Side-chain swaps in an antibody Fv against a DinB family protein

The target is a DinB family protein from Kickxellaceae, and the sequence used may be a single domain of it. The site is a mostly helical surface with a short stretch of loop. Every structure here is computed, and so is every verdict on binding; nothing has been measured.

Target sequence: MDAKLHSLFDSTADQLTELSKTISTLTDVKYTSESHALPGSTIGKHVRHILDHFSLLFSALAVDPHPTVSYSRRERNSFAQDSVAGGVASIEAMAQTARDLRDQPNAHSTDPITISDTMPGGNDEQFMSTLGRELWFCTHHMIHHNAIIASLMHEFGLHPPTQFAYAPSTIKHKPQ

Starting Fv: VH: EVTLKESGPALVKPTQTLTLTCTFSGFSLNEAGVGVGWIRQPPGKALEWLANIWWDDEKKYNPSLKNRLTISKDTSKNQVVLTMTNMDPVDTATYYCARLQFGLLDVWGQGTMVTVSS VL: DIQMTQSPSSLSASVGDRVTITCLASEDVSYGLAWYQQKPGKAPKLLIYAVKVLQSGVPSRFSGSGSGTDYTLTISSLQPEDFATYYCQQSKSSPWTFGGGTKVEIK

Predicted starting complex, target first:
Amino acid sequence: MDAKLHSLFDSTADQLTELSKTISTLTDVKYTSESHALPGSTIGKHVRHILDHFSLLFSALAVDPHPTVSYSRRERNSFAQDSVAGGVASIEAMAQTARDLRDQPNAHSTDPITISDTMPGGNDEQFMSTLGRELWFCTHHMIHHNAIIASLMHEFGLHPPTQFAYAPSTIKHKPQ
Amino acid sequence: EVTLKESGPALVKPTQTLTLTCTFSGFSLNEAGVGVGWIRQPPGKALEWLANIWWDDEKKYNPSLKNRLTISKDTSKNQVVLTMTNMDPVDTATYYCARLQFGLLDVWGQGTMVTVSS
Amino acid sequence: DIQMTQSPSSLSASVGDRVTITCLASEDVSYGLAWYQQKPGKAPKLLIYAVKVLQSGVPSRFSGSGSGTDYTLTISSLQPEDFATYYCQQSKSSPWTFGGGTKVEIK
Repeated sequence: MDAKLHSLFDSTADQLTELSKTISTLTDVKYTSESHALPGSTIGKHVRHILDHFSLLFSALAVDPHPTVSYSRRERNSFAQDSVAGGVASIEAMAQTARDLRDQPNAHSTDPITISDTMPGGNDEQFMSTLGRELWFCTHHMIHHNAIIASLMHEFGLHPPTQFAYAPSTIKHKPQ
Repeated sequence: EVTLKESGPALVKPTQTLTLTCTFSGFSLNEAGVGVGWIRQPPGKALEWLANIWWDDEKKYNPSLKNRLTISKDTSKNQVVLTMTNMDPVDTATYYCARLQFGLLDVWGQGTMVTVSS
Repeated sequence: DIQMTQSPSSLSASVGDRVTITCLASEDVSYGLAWYQQKPGKAPKLLIYAVKVLQSGVPSRFSGSGSGTDYTLTISSLQPEDFATYYCQQSKSSPWTFGGGTKVEIK
């Protein structure tokens, strides 16, 4: 496995572990409470969104080393969404899957992946990508949702870890 | 270095109330997400979940036993107490307490055998 | 209530054998699936949680897999200390329920 891909899987597992630790401080009530600012938005729903992207990528890789992946497909994981225990279990299983994939000997960050998405008007379009690029995308998608989770925690009077929702580039340029 | 220990009577007569105490160390019920669960195992049979109590005093009971069970905690003493009313010979079992970490019973006590007999 | 059905109820195997134990849930339990080991006269010990995550200190010869309603515990190379009864447990829905157990006997 190339060093870039190994580092991307390590970062994925580490960030998922940090998400698990962060939500472990919540009650189920706060995990499922709706935002006043964004009705219908809950911490649990953002956790489910993060997991859906990783699940779609990782499950496709388990079947085909050069898969076609569609992030527009919707999986409804109410277990992860509706309880802290469900969220923690789902995140930790996903982190372990990332470690299992990291330990595959033959994967490269440049391995081709086709992205299929349904455009407005109902037509499917395909885009050429790579495993490293898509893993990077799923990780940055997670950082976006982590920022929303942190905002909800502040709305509920809670204190997420200082760097919980920071992009790696922000952490690099924002010394303590 | 997490440990739990169950204590209570080894013999109970039918219709009596059983009171079991779980005394633990190496963790506190002041910690978010932490709790204690009770599980029993009749001789030679499968495990049966009884009740949970969490740090925030949330409680859950097995519905088949809900009218007979009461769970409480004393955080300052590191104790959890289970009370079960109207004991019957079918309730003869080893009773365990275990630490809860959210949905996980990750460390168990050694168990205490309770026999219900006249 | 979610019923958990384990198979086989017992098995005999030799040291070094690959052992597979299955657990069928009456409905989807998602990642709320754990495996426990219990030796005679001892309390259960958590082996695996969230379907496939090994508890700290558990040997890597143990693994978990499955999804939906079908779950598997695998021991890749059975050791003499693995003589025990194994239980699955779901924590997706209250009441939490355990499988009936699988007794593993070593020849």

HC and LC mark the antibody's heavy and light chains, each numbered sequentially and not by an antibody scheme. In the starting model, HC W55 and F102 meet target T27 and S24, while the LC covers target F79 and a helical stretch from A89 to T97. Each variant is made from the current lead, the best design so far, and compared with it.

1. What happens with Y to P at position 31 of the LC, in CDR-L1? Prediction: The swap is strongly deleterious. The tyrosine rests against target F79, A89, S90 and A93, and with proline the antibody has no reliably modelled position on the target. Proline cannot supply a broad aromatic face and also constrains the backbone, so lost packing and a distorted loop are both plausible causes.

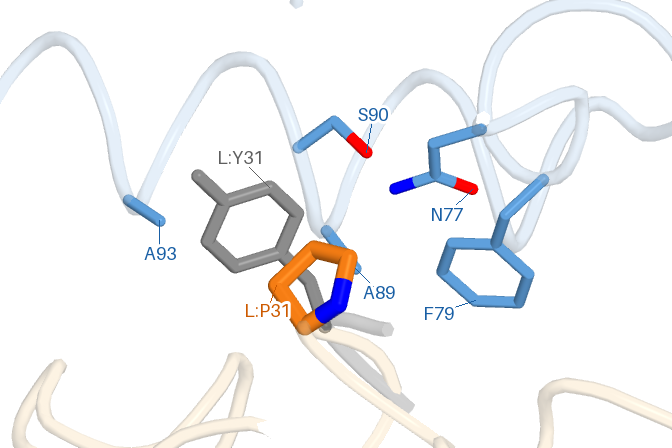
LC Y to P at position 31, with the old side chain in gray, the new one in orange, and target residues including F79, A89, S90 and A93 in blue. The close-ups each come from a single predicted structure, whose polar contacts are dashed; the text goes by what most predictions agree on, which may be fewer bonds.

2. What about F to Y at position 102 of the HC, in CDR-H3, with V to K at position 53 of the LC, in CDR-L2? Prediction: Together they are highly deleterious. In the current lead, HC F102 touches target S24 and LC V53 touches target E92, but the variant's contacts are too uncertain to read. Both swaps add length and polarity to a packing side chain, and either could be responsible.

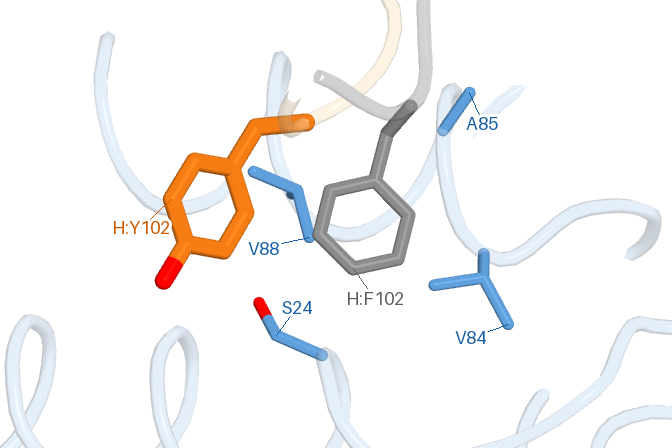
HC F to Y at position 102, overlaid on the current lead's pose beside target S24, V84, A85 and V88.

3. How does K to S at position 52 of the LC, in CDR-L2, fare? Prediction: It has a large deleterious effect. The lysine makes a hydrogen bond to target T97, whereas the serine variant yields no dependable complex. Serine can form hydrogen bonds too, but is probably too short to reach this partner.

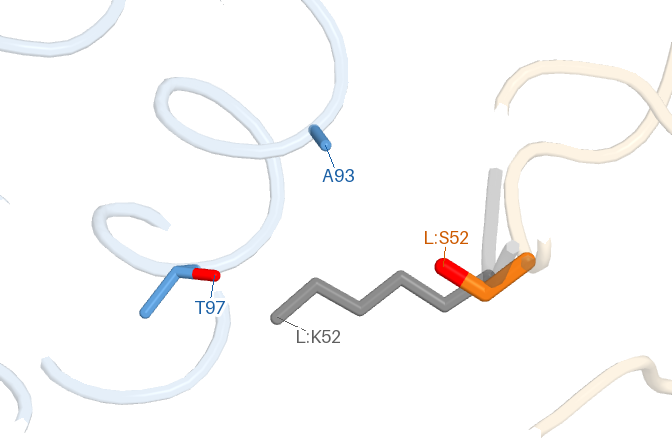
LC K to S at position 52, with target A93 and T97.

4. What follows from two HC swaps, A to L at position 32 in CDR-H1 and W to F at position 55 in CDR-H2? Prediction: The pair is strongly deleterious. HC A32 only grazes target S24 and T25, and HC W55 lies against target T27. After the swaps, the docking is uncertain. Leucine may crowd the edge of the site, or the smaller ring may cover the target loop less well, but this variant cannot separate the two.

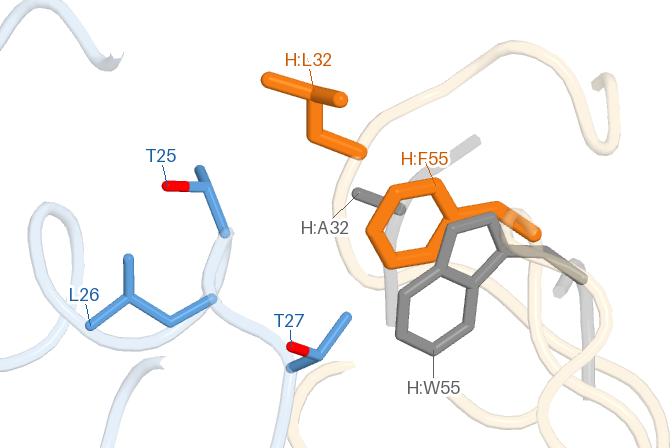
HC A to L at position 32 and W to F at position 55, with target T25, L26 and T27.

5. What is the effect of G to L at position 33 of the HC, in CDR-H1, plus K to Y at position 52 of the LC? Prediction: This combination is severely deleterious. HC G33 has no consistent target contact, LC K52 bonds to target T97, and the variant cannot be placed with confidence. Losing the lysine would fit variant 3, although replacing a flexible glycine could also disturb the HC loop.

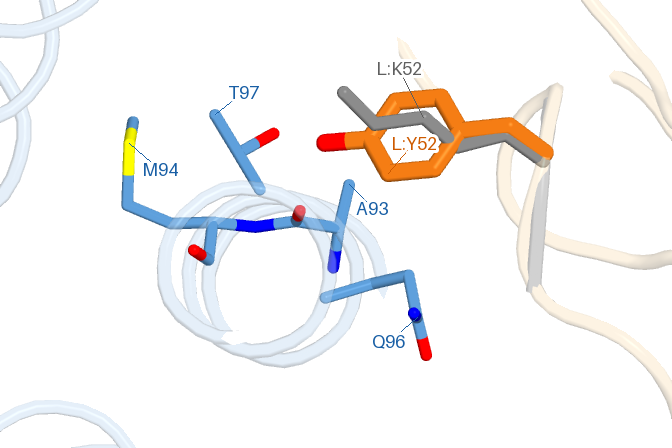
LC K to Y at position 52, superimposed on the current lead's pose near target A93, M94, Q96 and T97.

6. What does Y to D at position 31 of the LC do? Prediction: The result is strongly deleterious. No trustworthy interface replaces the ring's contacts with target F79, A89, S90 and A93. Aspartate is short and charged, a poor match for a largely nonpolar patch. Since it lacks proline's backbone constraint, the missing ring is the simplest explanation for both variants.

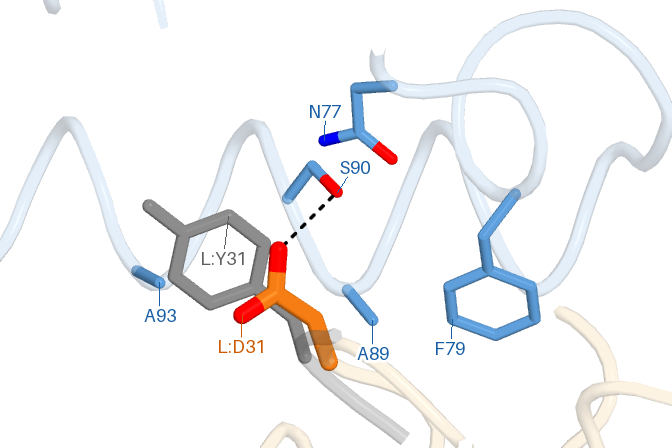
LC Y to D at position 31, with target N77, F79, A89, S90 and A93.

7. How about W to I at position 55 of the HC, with K to I at position 92 of the LC, in CDR-L3? Prediction: The two are deleterious by a wide margin. The original residues lean on target T27 and F79 respectively, and the variant's binding mode is unresolved. Isoleucine has neither tryptophan's flat surface nor lysine's reach, so either swap might weaken packing.

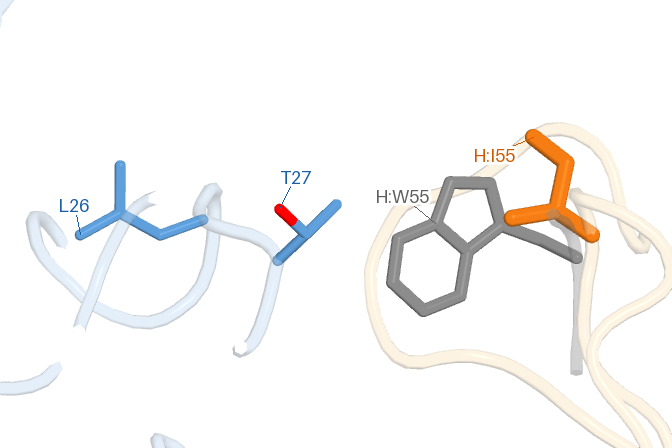
HC W to I at position 55, overlaid on the current lead's pose next to target L26 and T27.

8. What comes of V to R at position 53 of the LC? Prediction: Arginine is highly deleterious here. Valine sits against target E92, so a salt bridge might seem within reach, yet no convincing complex emerges. The position may have room only for a compact side chain, which would also fit the lysine in variant 2.

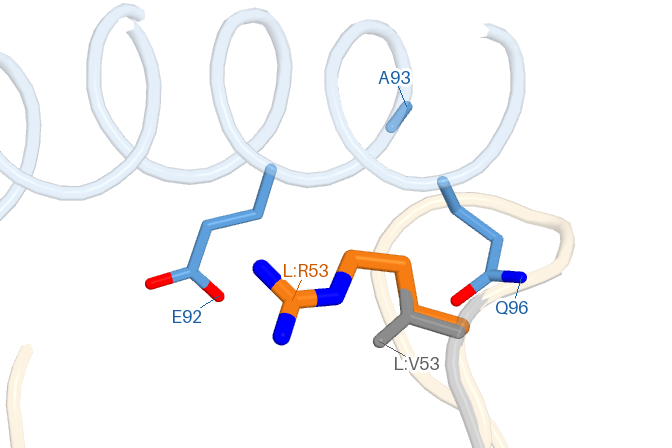
LC V to R at position 53, placed on the current lead's pose with target E92, A93 and Q96.

9. What happens with S to M at position 91 of the LC, in CDR-L3? Prediction: The swap is strongly deleterious. Serine just brushes target F79, and with methionine the antibody's placement becomes unreliable. The loss of so faint a contact does not explain the result.

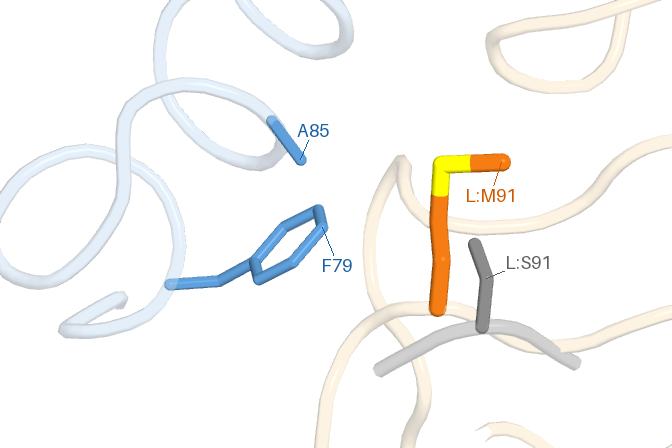
LC S to M at position 91, with target F79 and A85.

10. How does K to M at position 92 of the LC compare? Prediction: It is severely deleterious. Lysine lies against target F79, while the methionine variant gives no clear arrangement of the partners. Methionine is roughly as long but uncharged, which suggests that lysine's charged, water-friendly tip matters along with its carbon chain.

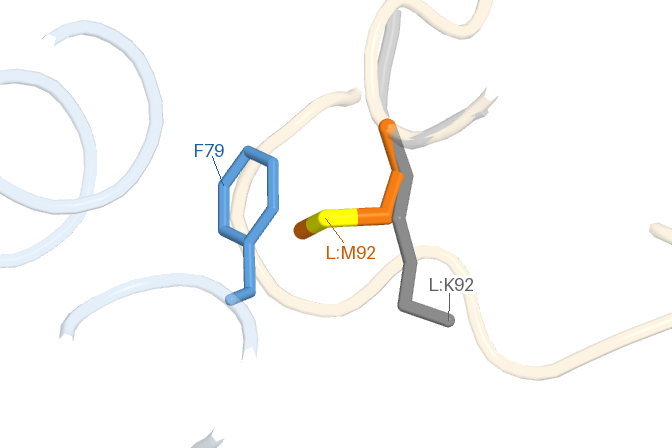
LC K to M at position 92, superimposed on the current lead's pose beside target F79.

11. What about A to R at position 50 of the LC, in CDR-L2? Prediction: The effect is large and deleterious. Alanine nestles against target A89, and the arginine variant cannot be docked with confidence. Two touching alanines imply a narrow gap, probably too tight for a long charged side chain. The starting design is still the current lead.

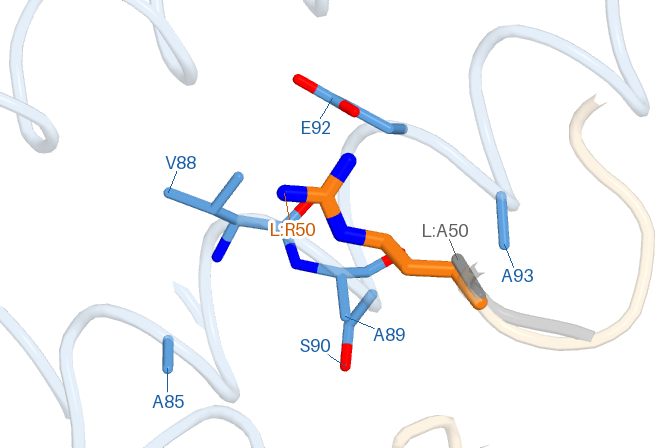
LC A to R at position 50, overlaid on the current lead's pose among target residues including A85, V88, A89 and E92.

12. What follows from L to F at position 105 of the HC, in CDR-H3, with S to T at position 94 of the LC, in CDR-L3? Prediction: The pair is beneficial. Neither position touches the target consistently before or after, so contacts do not explain the gain. An indirect effect on loop shape is possible, and neither swap can be credited alone. Both are carried into the current lead.

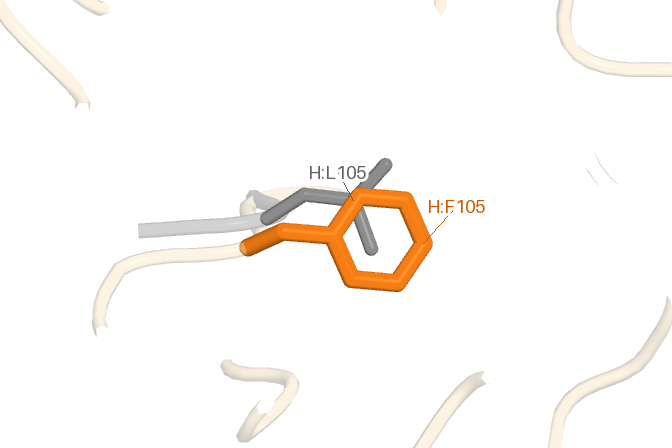
HC L to F at position 105, with no target residue near enough to draw.

13. What does F to V at position 102 of the HC do? Prediction: Valine is beneficial. Phenylalanine meets only target S24, while valine keeps that contact and adds target V84, A85 and V88. The smaller, branched side chain probably lets CDR-H3 settle closer to this nonpolar patch. The current lead takes on the swap.

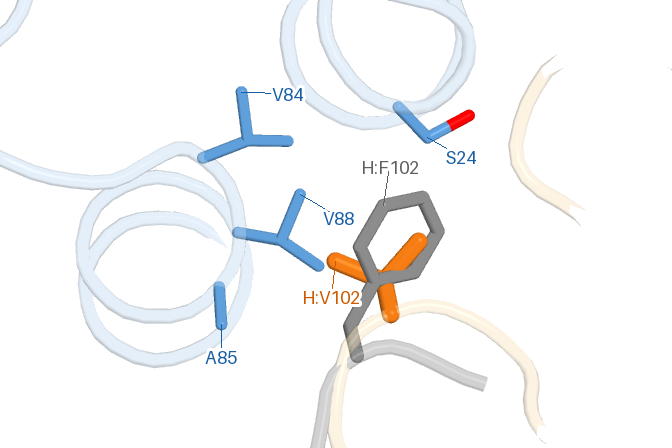
HC F to V at position 102, with target S24, V84, A85 and V88.

14. How does S to F at position 91 of the LC fare? Prediction: This swap is beneficial. Where serine scarcely reaches target F79, phenylalanine presses against both F79 and A89, and elsewhere HC D56 gains a contact with target T27. A rigid ring may suit this aromatic neighbour better than flexible methionine does, although variant 9 is built on a different lead. Phenylalanine is kept in the current lead.

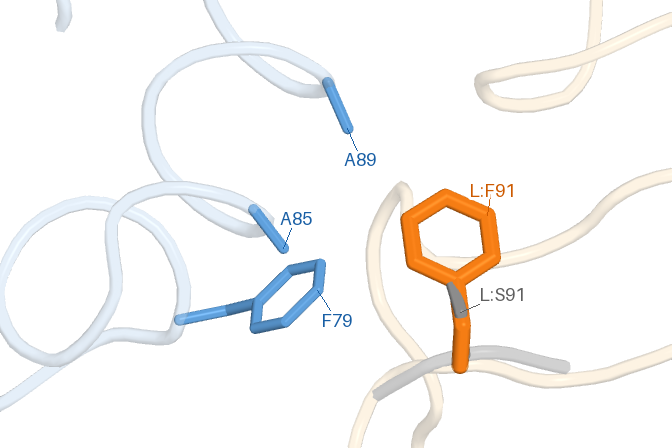
LC S to F at position 91, with target F79, A85 and A89.

15. What is the effect of K to V at position 92 of the LC? Prediction: It is deleterious. Valine still touches target F79, as lysine does, but HC D56 loses its contact with target T27. The shorter side chain may shift how the whole Fv sits, and, as in variants 7 and 10, the charged tip is gone. The current lead keeps its lysine.

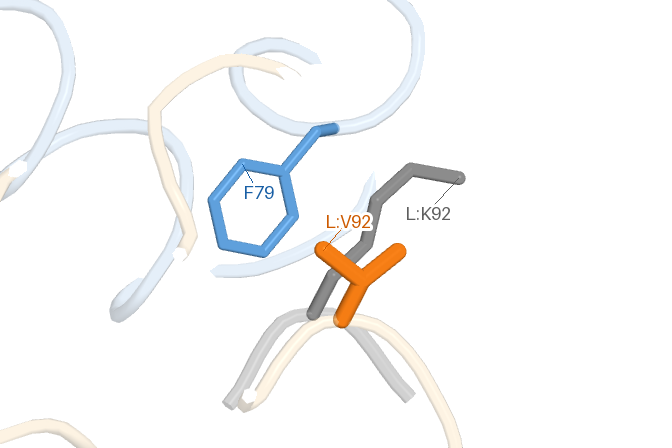
LC K to V at position 92, with target F79.

The best design overall is variant 14. Its HC carries F to V at position 102 and L to F at position 105, and its LC carries S to F at position 91 and S to T at position 94. Together these swaps are predicted to be strongly beneficial relative to the start, and the interface is modelled with confidence.

Final Fv: VH: EVTLKESGPALVKPTQTLTLTCTFSGFSLNEAGVGVGWIRQPPGKALEWLANIWWDDEKKYNPSLKNRLTISKDTSKNQVVLTMTNMDPVDTATYYCARLQVGLFDVWGQGTMVTVSS VL: DIQMTQSPSSLSASVGDRVTITCLASEDVSYGLAWYQQKPGKAPKLLIYAVKVLQSGVPSRFSGSGSGTDYTLTISSLQPEDFATYYCQQFKSTPWTFGGGTKVEIK

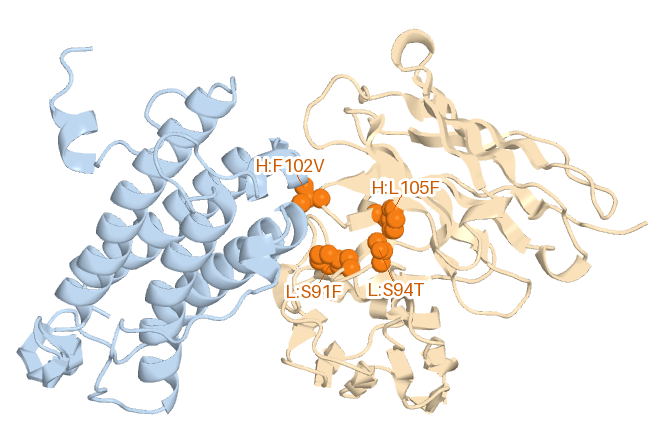
The whole final complex, with the target in pale blue, the antibody in pale orange, and the side chains that differ from the start as orange spheres.

What does this target want from a binder? Around target F79 and the neighbouring helix, the predictions favor aromatic rings: LC F91 against target F79 and A89, and LC Y31 over target A89, S90 and A93. LC S30 and K92 also flank target F79, with lysine preferred over methionine or valine at position 92. Along the helix they favor compact side chains at LC A50 and V53, facing target A89 and E92, with the framework residue LC Y49 also resting on E92. A long hydrogen-bond donor suits LC position 52, where lysine runs past target A93 and Q96 to reach T97.

On the HC side, the predictions favor a small branched hydrophobic residue at position 102, against target S24, V84, A85 and V88. The broad ring of HC W55 covers target T25, L26 and T27, helped by HC A32 and D56, though no variant isolates its contribution. HC E58 lies near the like-charged target D28, a possible repulsion that remains untested. HC F105 and LC T94 are favored as a pair despite making no steady contact.

The predictions argue against removing the ring at LC position 31, replacing the lysines at LC positions 52 and 92, putting methionine at LC position 91, or putting arginine at LC positions 50 and 53, even with an acidic target residue close by.